# A nanobody interface with a DUF3768 protein

The target is a DUF3768 domain-containing protein from the bacterial candidate phyla, and the sequence here may be just one domain of it. The nanobody sits on a patch of strands and loops where hydrophobic side chains lie among glutamates.

Target sequence: MNEVAEKVAKRNDEFRKVETMSLTRGIFEFRDTLGLIRAIRSYNRFNEDNDPHGEHDFGKLTWENQTVFWKIDYYDPSFEMWCDPLHPECERVLTVMLAEEY

Starting nanobody: EVQLLESGGGEVQPGGSLRLSCAASGFTVSSRYMSWYRQAPGKQREWVSTITPSGRTHYAESVKGRFTISRDNAKNTLYLQMSSLRAEDTAVYYCATVDLGRILGNGLPLKYWGQGTLVTVKP

The predicted pose of the binder on its target:
């Protein structure tokens, strides 16, 4: 169980650090959206309360006085079903949203 | 408004080739997951291929090695190059994309579809 979570977390961390993020409409209203993206790429504040499964697939931060969430979801390439995060053809989607959009 | 318009379908001999096009408007093809599906008469629609924003490609096993998905960002157009066509490839082919900002109640993103283009492989 913990070994699977560690593998998922490693892949999620690697993905978050370099890959394209999907931004909701509210995120485009920030003055410094590039700074927010950089902050999410370097995010490491995982603990038992906010990351109970240890997979590094969700986070929360304050940006320009608003609460921002980000999350990673796992899809098969047809987007017809959820995909096992360790499957070789899993497509990860990282979404950044305001708390009110969650 | 998202619109997808397929073209390039027609009749072709077995072993032949066709290139399908999907002209997109209302979004940039390079910013989204773009896919081809097909539906043969009397059958359920099946996934054929996807190209991701980063350019990764995926193919259904039945078409690997014969079909190539690609895009032209300047023309905002998605392509499916089909070769070595067989009778079982006869279907209406659909271009599709997803809106990752609109997740449905089943957890899947909303899909947008074109009207389809018919490909017929003759004996």
């Amino acid at each position: 169980m913990n070994e699977v979570a560690e593998k998922v977390a490693k892949r999620n961390d690697e993905f978050r650090k370099v890959e394209t993020m999907s931004l909701t409409r509210g995120i485009f209203e920030f003055r410094d959206t590039l700074g927010l993206i950089r902050a999410i790429r370097s995010y490491n504040r995982f603990n038992e309360d906010n990351d109970p499964h240890g997979e590094h697939d969700f986070g929360k931060l304050t940006w320009e006085n608003q609460t921002v969430f980000w999350k990673i979801d796992y899809y098969d390439p047809s987007f017809e079903m959820w995909c096992d995060p360790l499957h070789p053809e899993c497509e990860r989607v990282l979404t950044v949203m305001l708390a009110e959009e969650y | 408004e998202v619109q997808l318009l397929e073209s390039g379908g027609g009749e072709v001999q077995p072993g032949g080739s066709l290139r399908l096009s999907c002209a997109a408007s209302g979004f940039t093809v390079s910013s989204r997951y773009m896919s081809w599906y097909r539906q043969a008469p009397g059958k359920q629609r099946e996934w054929v291929s996807t190209i991701t924003p980063s350019g990764r490609t995926h193919y259904a096993e039945s078409v690997k090695g014969r079909f190539t998905i690609s895009r032209d960002n300047a023309k905002n157009t998605l392509y499916l190059q089909m070769s070595s066509l067989r009778a079982e490839d006869t279907a209406v082919y659909y271009c599709a994309t997803v809106d990752l900002g609109r997740i449905l109640g089943n957890g899947l993103p909303l899909k947008y579809w074109g009207q389809g283009t018919l490909v017929t492989v003759k004996p």

Target F79 is surrounded by binder Y33 from CDR1 and V98, L100, P109 and K111 from CDR3. The binder's CDR2 faces target P77, E89 and E91, while its framework residues Y37 and W47 meet target S78.

All structures and effects on binding here are computed predictions, not measurements. Each variant is made from and compared with the reference, the best design so far, and mutations are always in the binder.

## The surfaces around target Y75 and F79

P109A, in CDR3, reduces predicted binding. The proline ring rests against target Y75 and F79, whereas alanine keeps no steady contact, and neighbouring binder L108 loses target M81. Proline probably supplies both a surface for the aromatic rings and a restraint on the loop.

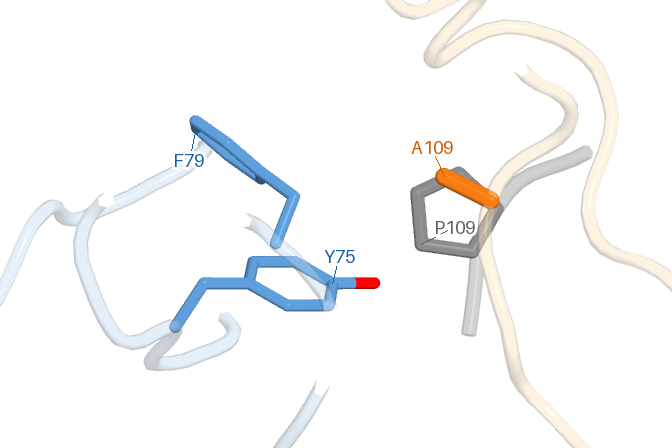
P109A beside target Y75 and F79, with the old side chain in gray, the new one in orange and target residues in blue. Each close-up shows one of several predicted models, with close polar atoms joined by dashes; the description keeps to bonds found in a majority of the models.

Y33L, in CDR1, scores below the reference. Tyrosine lies against target F79 and E91 and hydrogen-bonds to the glutamate; leucine keeps only F79. Binder L100 gains target S22, but binder T50, V98 and L108 all lose packing. A broad ring seems to fill this space better than a branched chain.

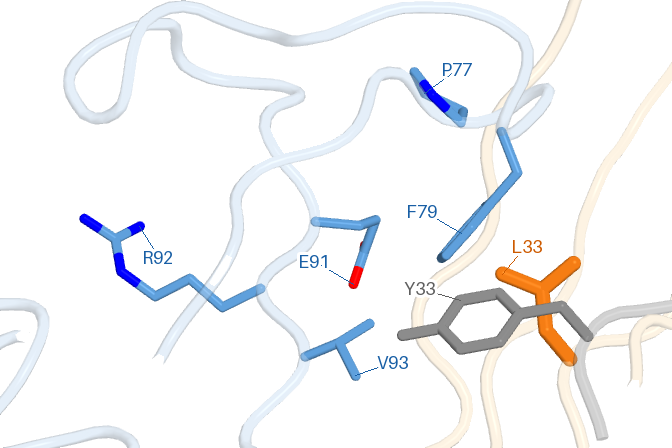
Y33L among target P77, F79, E91, R92 and V93.

With L108V in CDR3, predicted binding is essentially unchanged. The shorter valine gives up target Y75 and M81, keeps E80 and picks up F79, while binder K111 adds a hydrogen bond to the F79 backbone. The trade appears even, and the reference keeps its leucine.

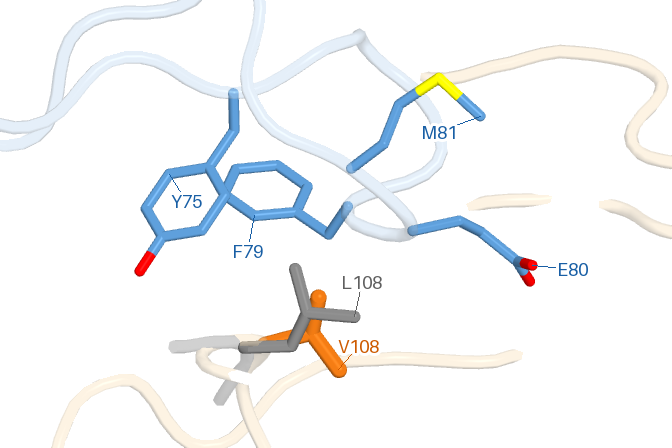
L108V with target Y75, F79, E80 and M81.

L108T scores about level with the reference and is not carried forward. Threonine, similar to valine in shape, likewise meets target F79 and E80. Binder Y33 and K111 gain hydrogen bonds to the target backbone, at R92 and F79 respectively, but K111 loses its salt bridge to target E80. The position apparently tolerates a small polar group.

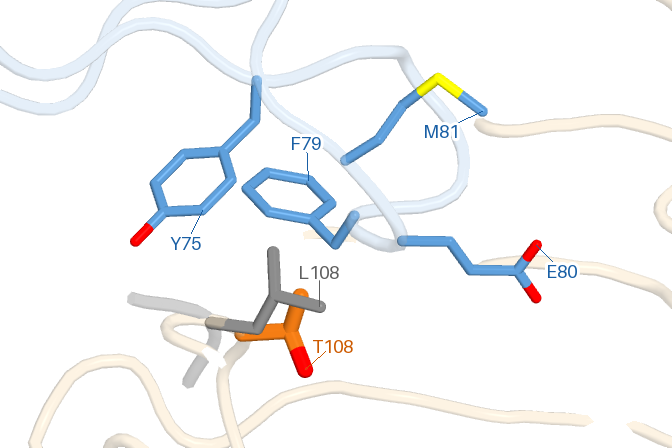
L108T with target Y75, F79, E80 and M81.

## CDR1 and CDR2 opposite target E91

Together, Y33N and S35L in CDR1 and T52H in CDR2 are computed to be unfavorable. Asparagine retains target F79 but not E91. Leucine reaches target S78, where serine only grazed P77, and histidine adds a hydrogen bond to threonine's contact with target E91. These gains may not cover the missing aromatic ring and the packing lost by binder T50 and L108.

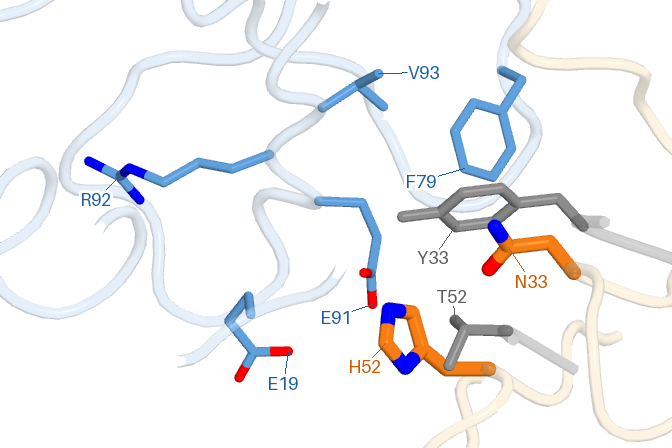
Y33N and T52H near target E19, F79, E91 and V93.

Pairing Y33E with S35Y sharply reduces predicted binding. The complex cannot be modelled reliably, so the new contacts are unknown. A carboxylate near target E91 could be repelled, and tyrosine could crowd the space beside target P77, but neither effect is isolated.

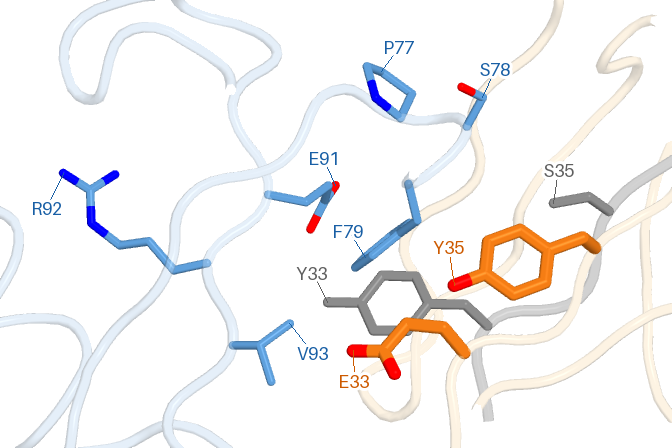
Y33E and S35Y with target P77, S78, F79 and E91.

Y33F improves predicted binding and becomes the reference. Removing the hydroxyl sacrifices the hydrogen bond to target E91, yet the ring still lies against target F79 and E91 and now meets V93 too. Nonpolar packing appears to be worth more here than that bond.

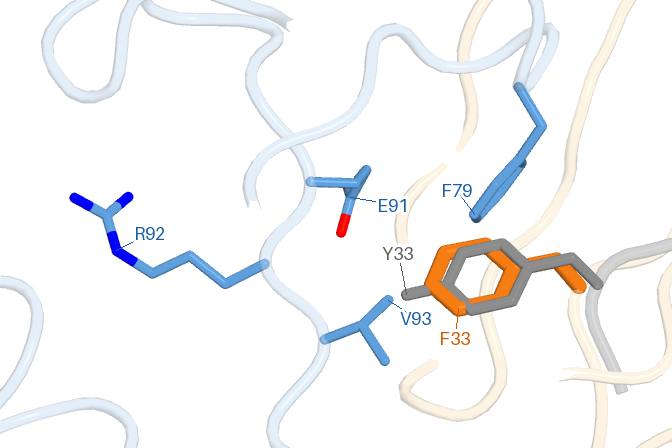
Y33F beside target F79, E91, R92 and V93.

## CDR3 and the acidic rim

The combination of R56E in CDR2 with G101H and G107M in CDR3 scores far below the reference, with no dependable placement on the target. Binder R56 forms salt bridges with target E19 and E91, so reversing its charge plausibly creates repulsion. Methionine might also disturb the backbone hydrogen bond from binder G107 to target Y75, whereas binder G101 has no steady contact to lose.

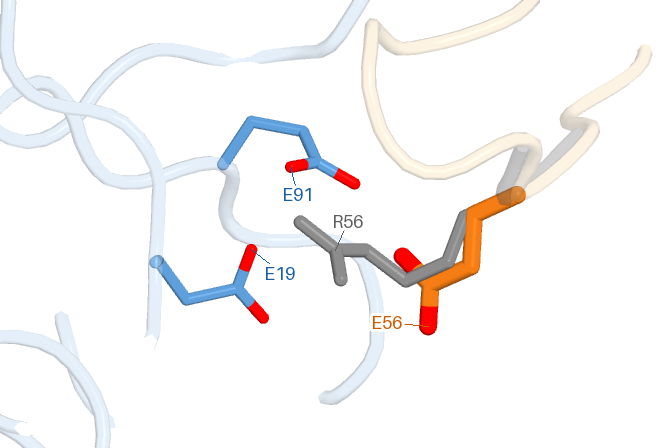
R56E near target E19 and E91, with the variant laid onto the reference pose.

V98D, G101Q and L108K, all in CDR3, are computed to be strongly unfavorable as a set. The resulting pose is too uncertain to read. In the reference, binder V98 touches target F79 and binder L108 spans target Y75, E80 and M81. Putting charges at these packing positions may carry a desolvation cost, though no single mutation can be blamed.

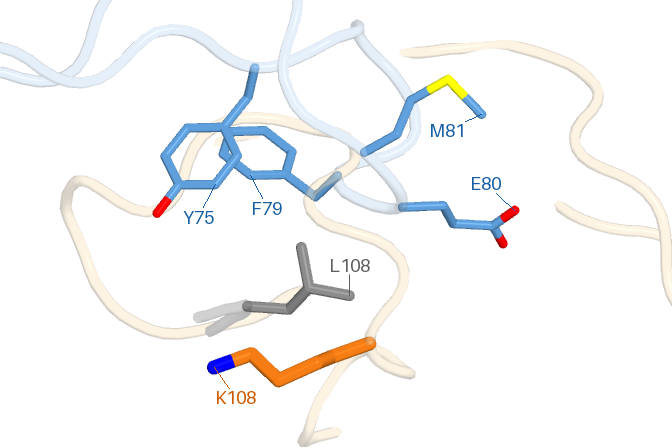
L108K near target Y75, F79, E80 and M81, with the variant superimposed on the reference pose.

R32N in CDR1 with G101L in CDR3 scores above the reference, and both are carried forward. Binder position 32 makes no steady contact before or after. Leucine, however, reaches target L23 and T24, a stretch of loop that glycine leaves unused. This added packing is the likelier explanation, although the mutations are not tested separately.

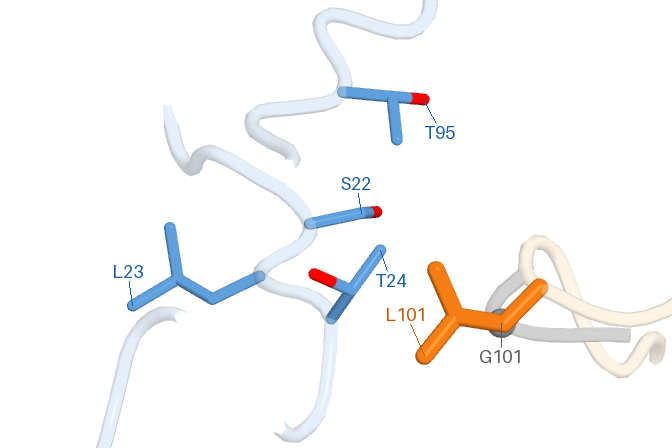
G101L with target S22, L23, T24 and T95.

Predicted binding drops with H58W in CDR2. Like histidine, tryptophan lies against target P77, E89 and E91 and hydrogen-bonds to E91, so its own contacts do not explain the result. A salt bridge from binder K64 to target E89 disappears, but that need not be the cause.

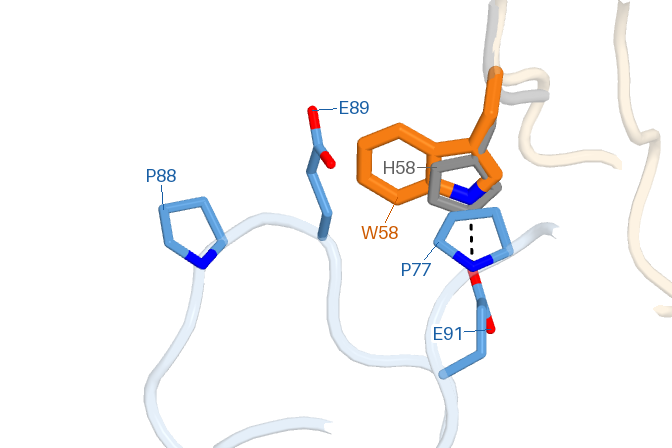
H58W among target P77, P88, E89 and E91.

## The hydrophobic patch at target F79 and V93

A variant carrying F33Y, L100F and L104G scores below the reference. Tyrosine keeps target F79 and V93 but exchanges E91 packing for a hydrogen bond to the R92 backbone. In CDR3, phenylalanine adds target Y75, and position 104 still has no steady contact. Binder P53 gains target T20, but binder T50, L101 and P109 lose packing against target P77, L23 and F79 respectively, suggesting that the larger residues displace their neighbours.

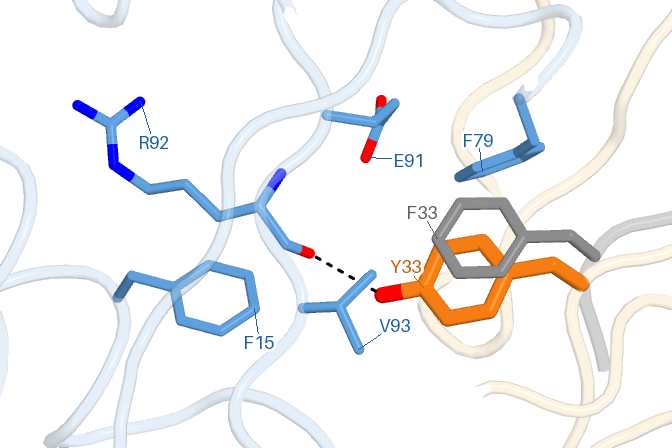
F33Y with target F15, F79, E91, R92 and V93.

F33H is computed to be unfavorable. Histidine holds on to target F79 but loses E91 and V93. Aromaticity alone therefore seems insufficient: the smaller, more polar imidazole covers less of this patch than a phenyl ring.

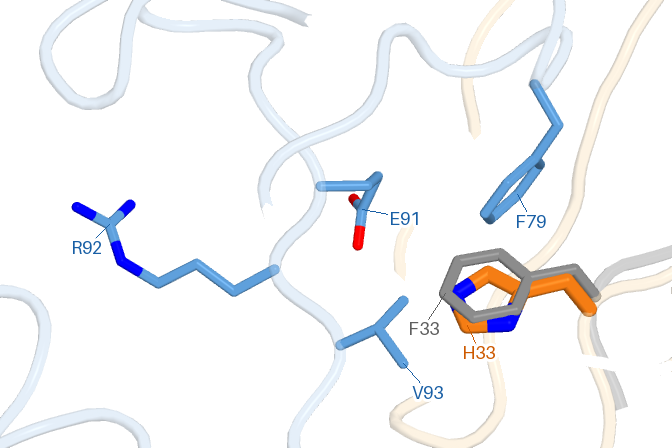
F33H beside target F79, E91, R92 and V93.

With F33K and the CDR2 mutation P53L, predicted binding falls steeply, and no reliable pose emerges. Lysine puts a flexible, charged chain where the ring met target F79 and V93. Binder P53 only brushes target T20, but replacing it could alter the shape of CDR2, so either mutation may contribute.

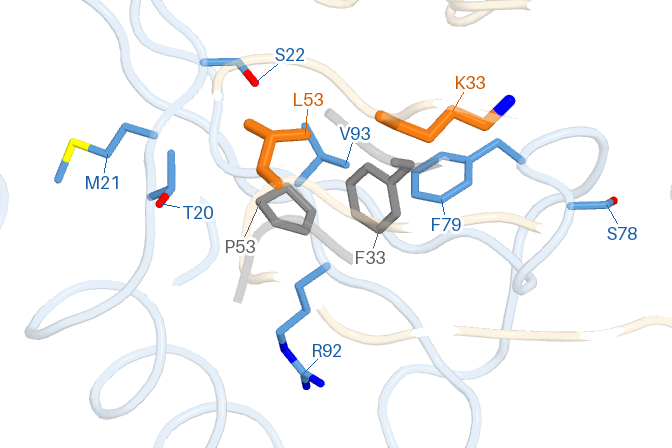
F33K and P53L with target T20, S22, F79 and V93.

V98Y, I103D and G107I together reduce predicted binding. Within CDR3, tyrosine meets target F79 just as valine does, aspartate loses a glancing contact with target Y75, and the new isoleucine only skims Y75 and W82. The added bulk appears to buy little, while binder K111 loses its hydrogen bond to the target S78 backbone and binder K64 its salt bridge to target E89.

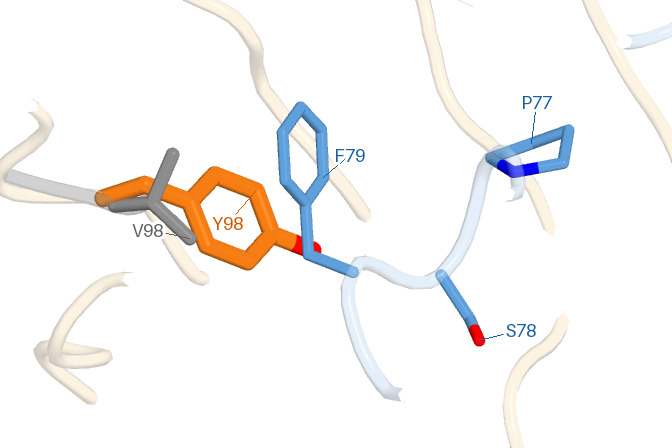
V98Y beside target P77, S78 and F79.

## CDR3 between target F79 and the S22–T24 loop

L100F with L101V scores below the reference. Phenylalanine adds target Y75 to F79 and V93, while the shorter valine keeps target T24 but loses L23. Binder P53 gains target T20, but binder L108 comes off target Y75 and binder P109 off target F79. That P109 contact is lost in both variants containing L100F, hinting that the ring competes with the rest of CDR3 for space.

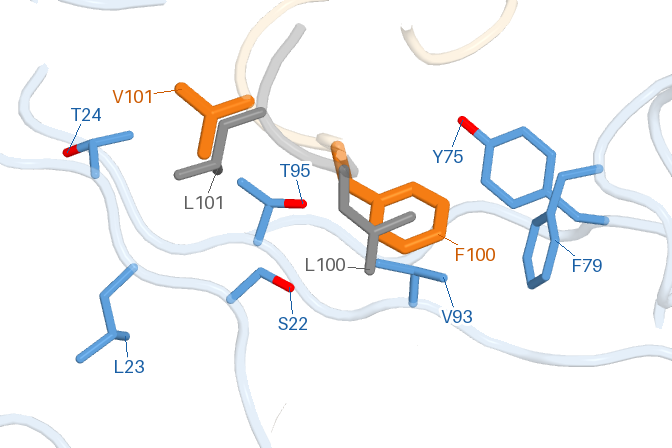
L100F and L101V with target L23, T24, Y75, F79 and V93.

Combining L100I, L101V and L108V greatly reduces predicted binding. Isoleucine trades target F79 for S22 while keeping V93, binder V101 has no steady contact, and binder V108 exchanges target Y75 and M81 for F79. Since L108V alone is neutral in the starting design, suspicion falls on the adjacent β-branched residues at 100 and 101 and the lost hold on target L23 and T24.

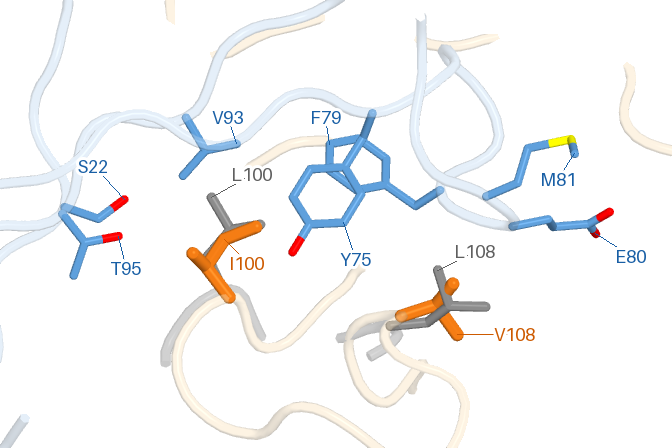
L108V and L100I with target S22, Y75, F79, E80, M81 and V93.

S31D in CDR1, T52S in CDR2 and L100P in CDR3 are jointly computed to be favorable, and the variant becomes the reference. Aspartate lightly touches target T20, serine loosens the contact with target E91, and proline trades target F79 for S22 while keeping V93. Binder L101 now reaches target T95, and target E89 gains a hydrogen bond from binder H58 as it loses the salt bridge from binder K64. Proline has the same partners as the preceding isoleucine, so those contacts alone cannot explain the gain. It may help position L101, but the credit belongs to the set.

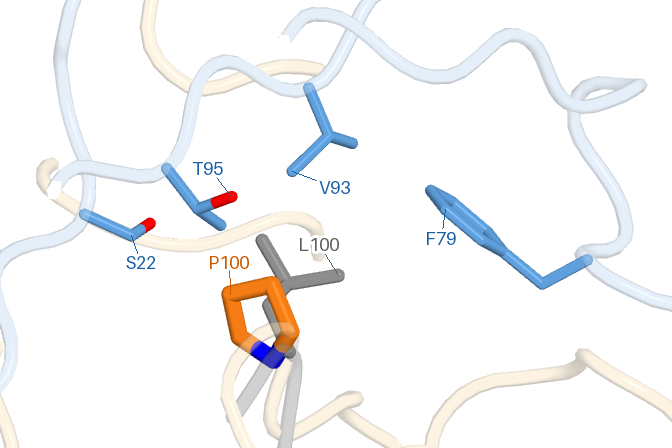
L100P with target S22, F79, V93 and T95.

F33N, P100Y and P109W together score far below the reference, leaving the binding geometry unresolved. They remove the phenyl ring beside target F79 and replace the prolines facing target S22, V93, Y75 and F79 with large aromatics. Lost packing, crowding and a reshaped CDR3 are all plausible causes.

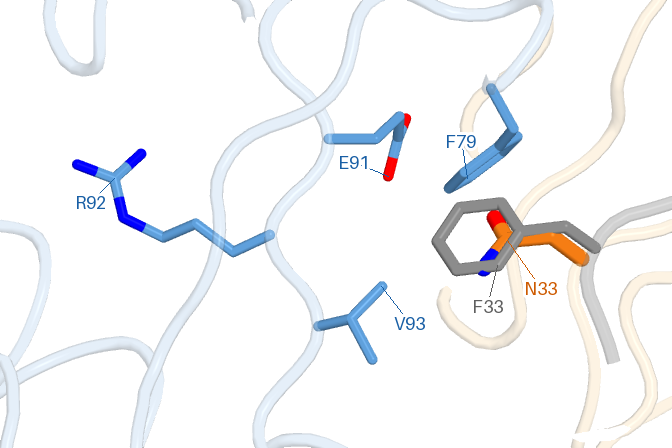
F33N near target F79, E91, R92 and V93.

## The interface as a whole

The best design carries S31D, R32N, Y33F, T52S, L100P and G101L. Its predicted binding is far better than that of the start, and its interface is modelled with confidence.

Final nanobody: EVQLLESGGGEVQPGGSLRLSCAASGFTVSDNFMSWYRQAPGKQREWVSTISPSGRTHYAESVKGRFTISRDNAKNTLYLQMSSLRAEDTAVYYCATVDPLRILGNGLPLKYWGQGTLVTVKP

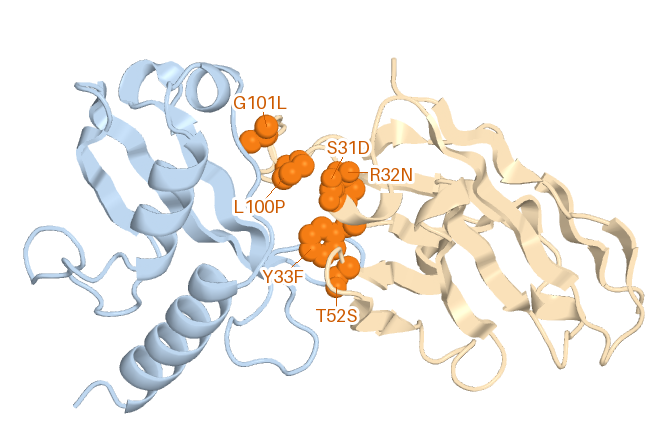
The final complex, with the target in pale blue, the binder in pale orange and side chains that differ from the start as orange spheres.

The predictions favor a close-fitting, nonpolar cover over target Y75, F79 and V93. Phenylalanine is the best residue tried at binder position 33, supported by a compact V98 and by P109. Leucine at binder position 101 extends the interface to target S22, L23, T24 and T95, with proline preceding it in the best combination. Binder position 108 is more permissive, accepting leucine, valine or threonine in the starting background.

Around this core, the favored design keeps a positive R56 facing target E19 and E91, and H58 hydrogen-bonding to target E89 and E91. Binder Y37, T50 and K111 hydrogen-bond to the backbone of target P77 or S78, with binder W47 lying alongside, although these positions are not varied.

The predictions disfavor leucine or histidine at binder position 33, alanine at 109 and tryptophan at 58. More tentatively, because the evidence comes from combined mutations, they argue against charges at 33, 98 or 108, an acid at 56, large aromatics at 98, 100 or 109, and a shorter side chain at 101.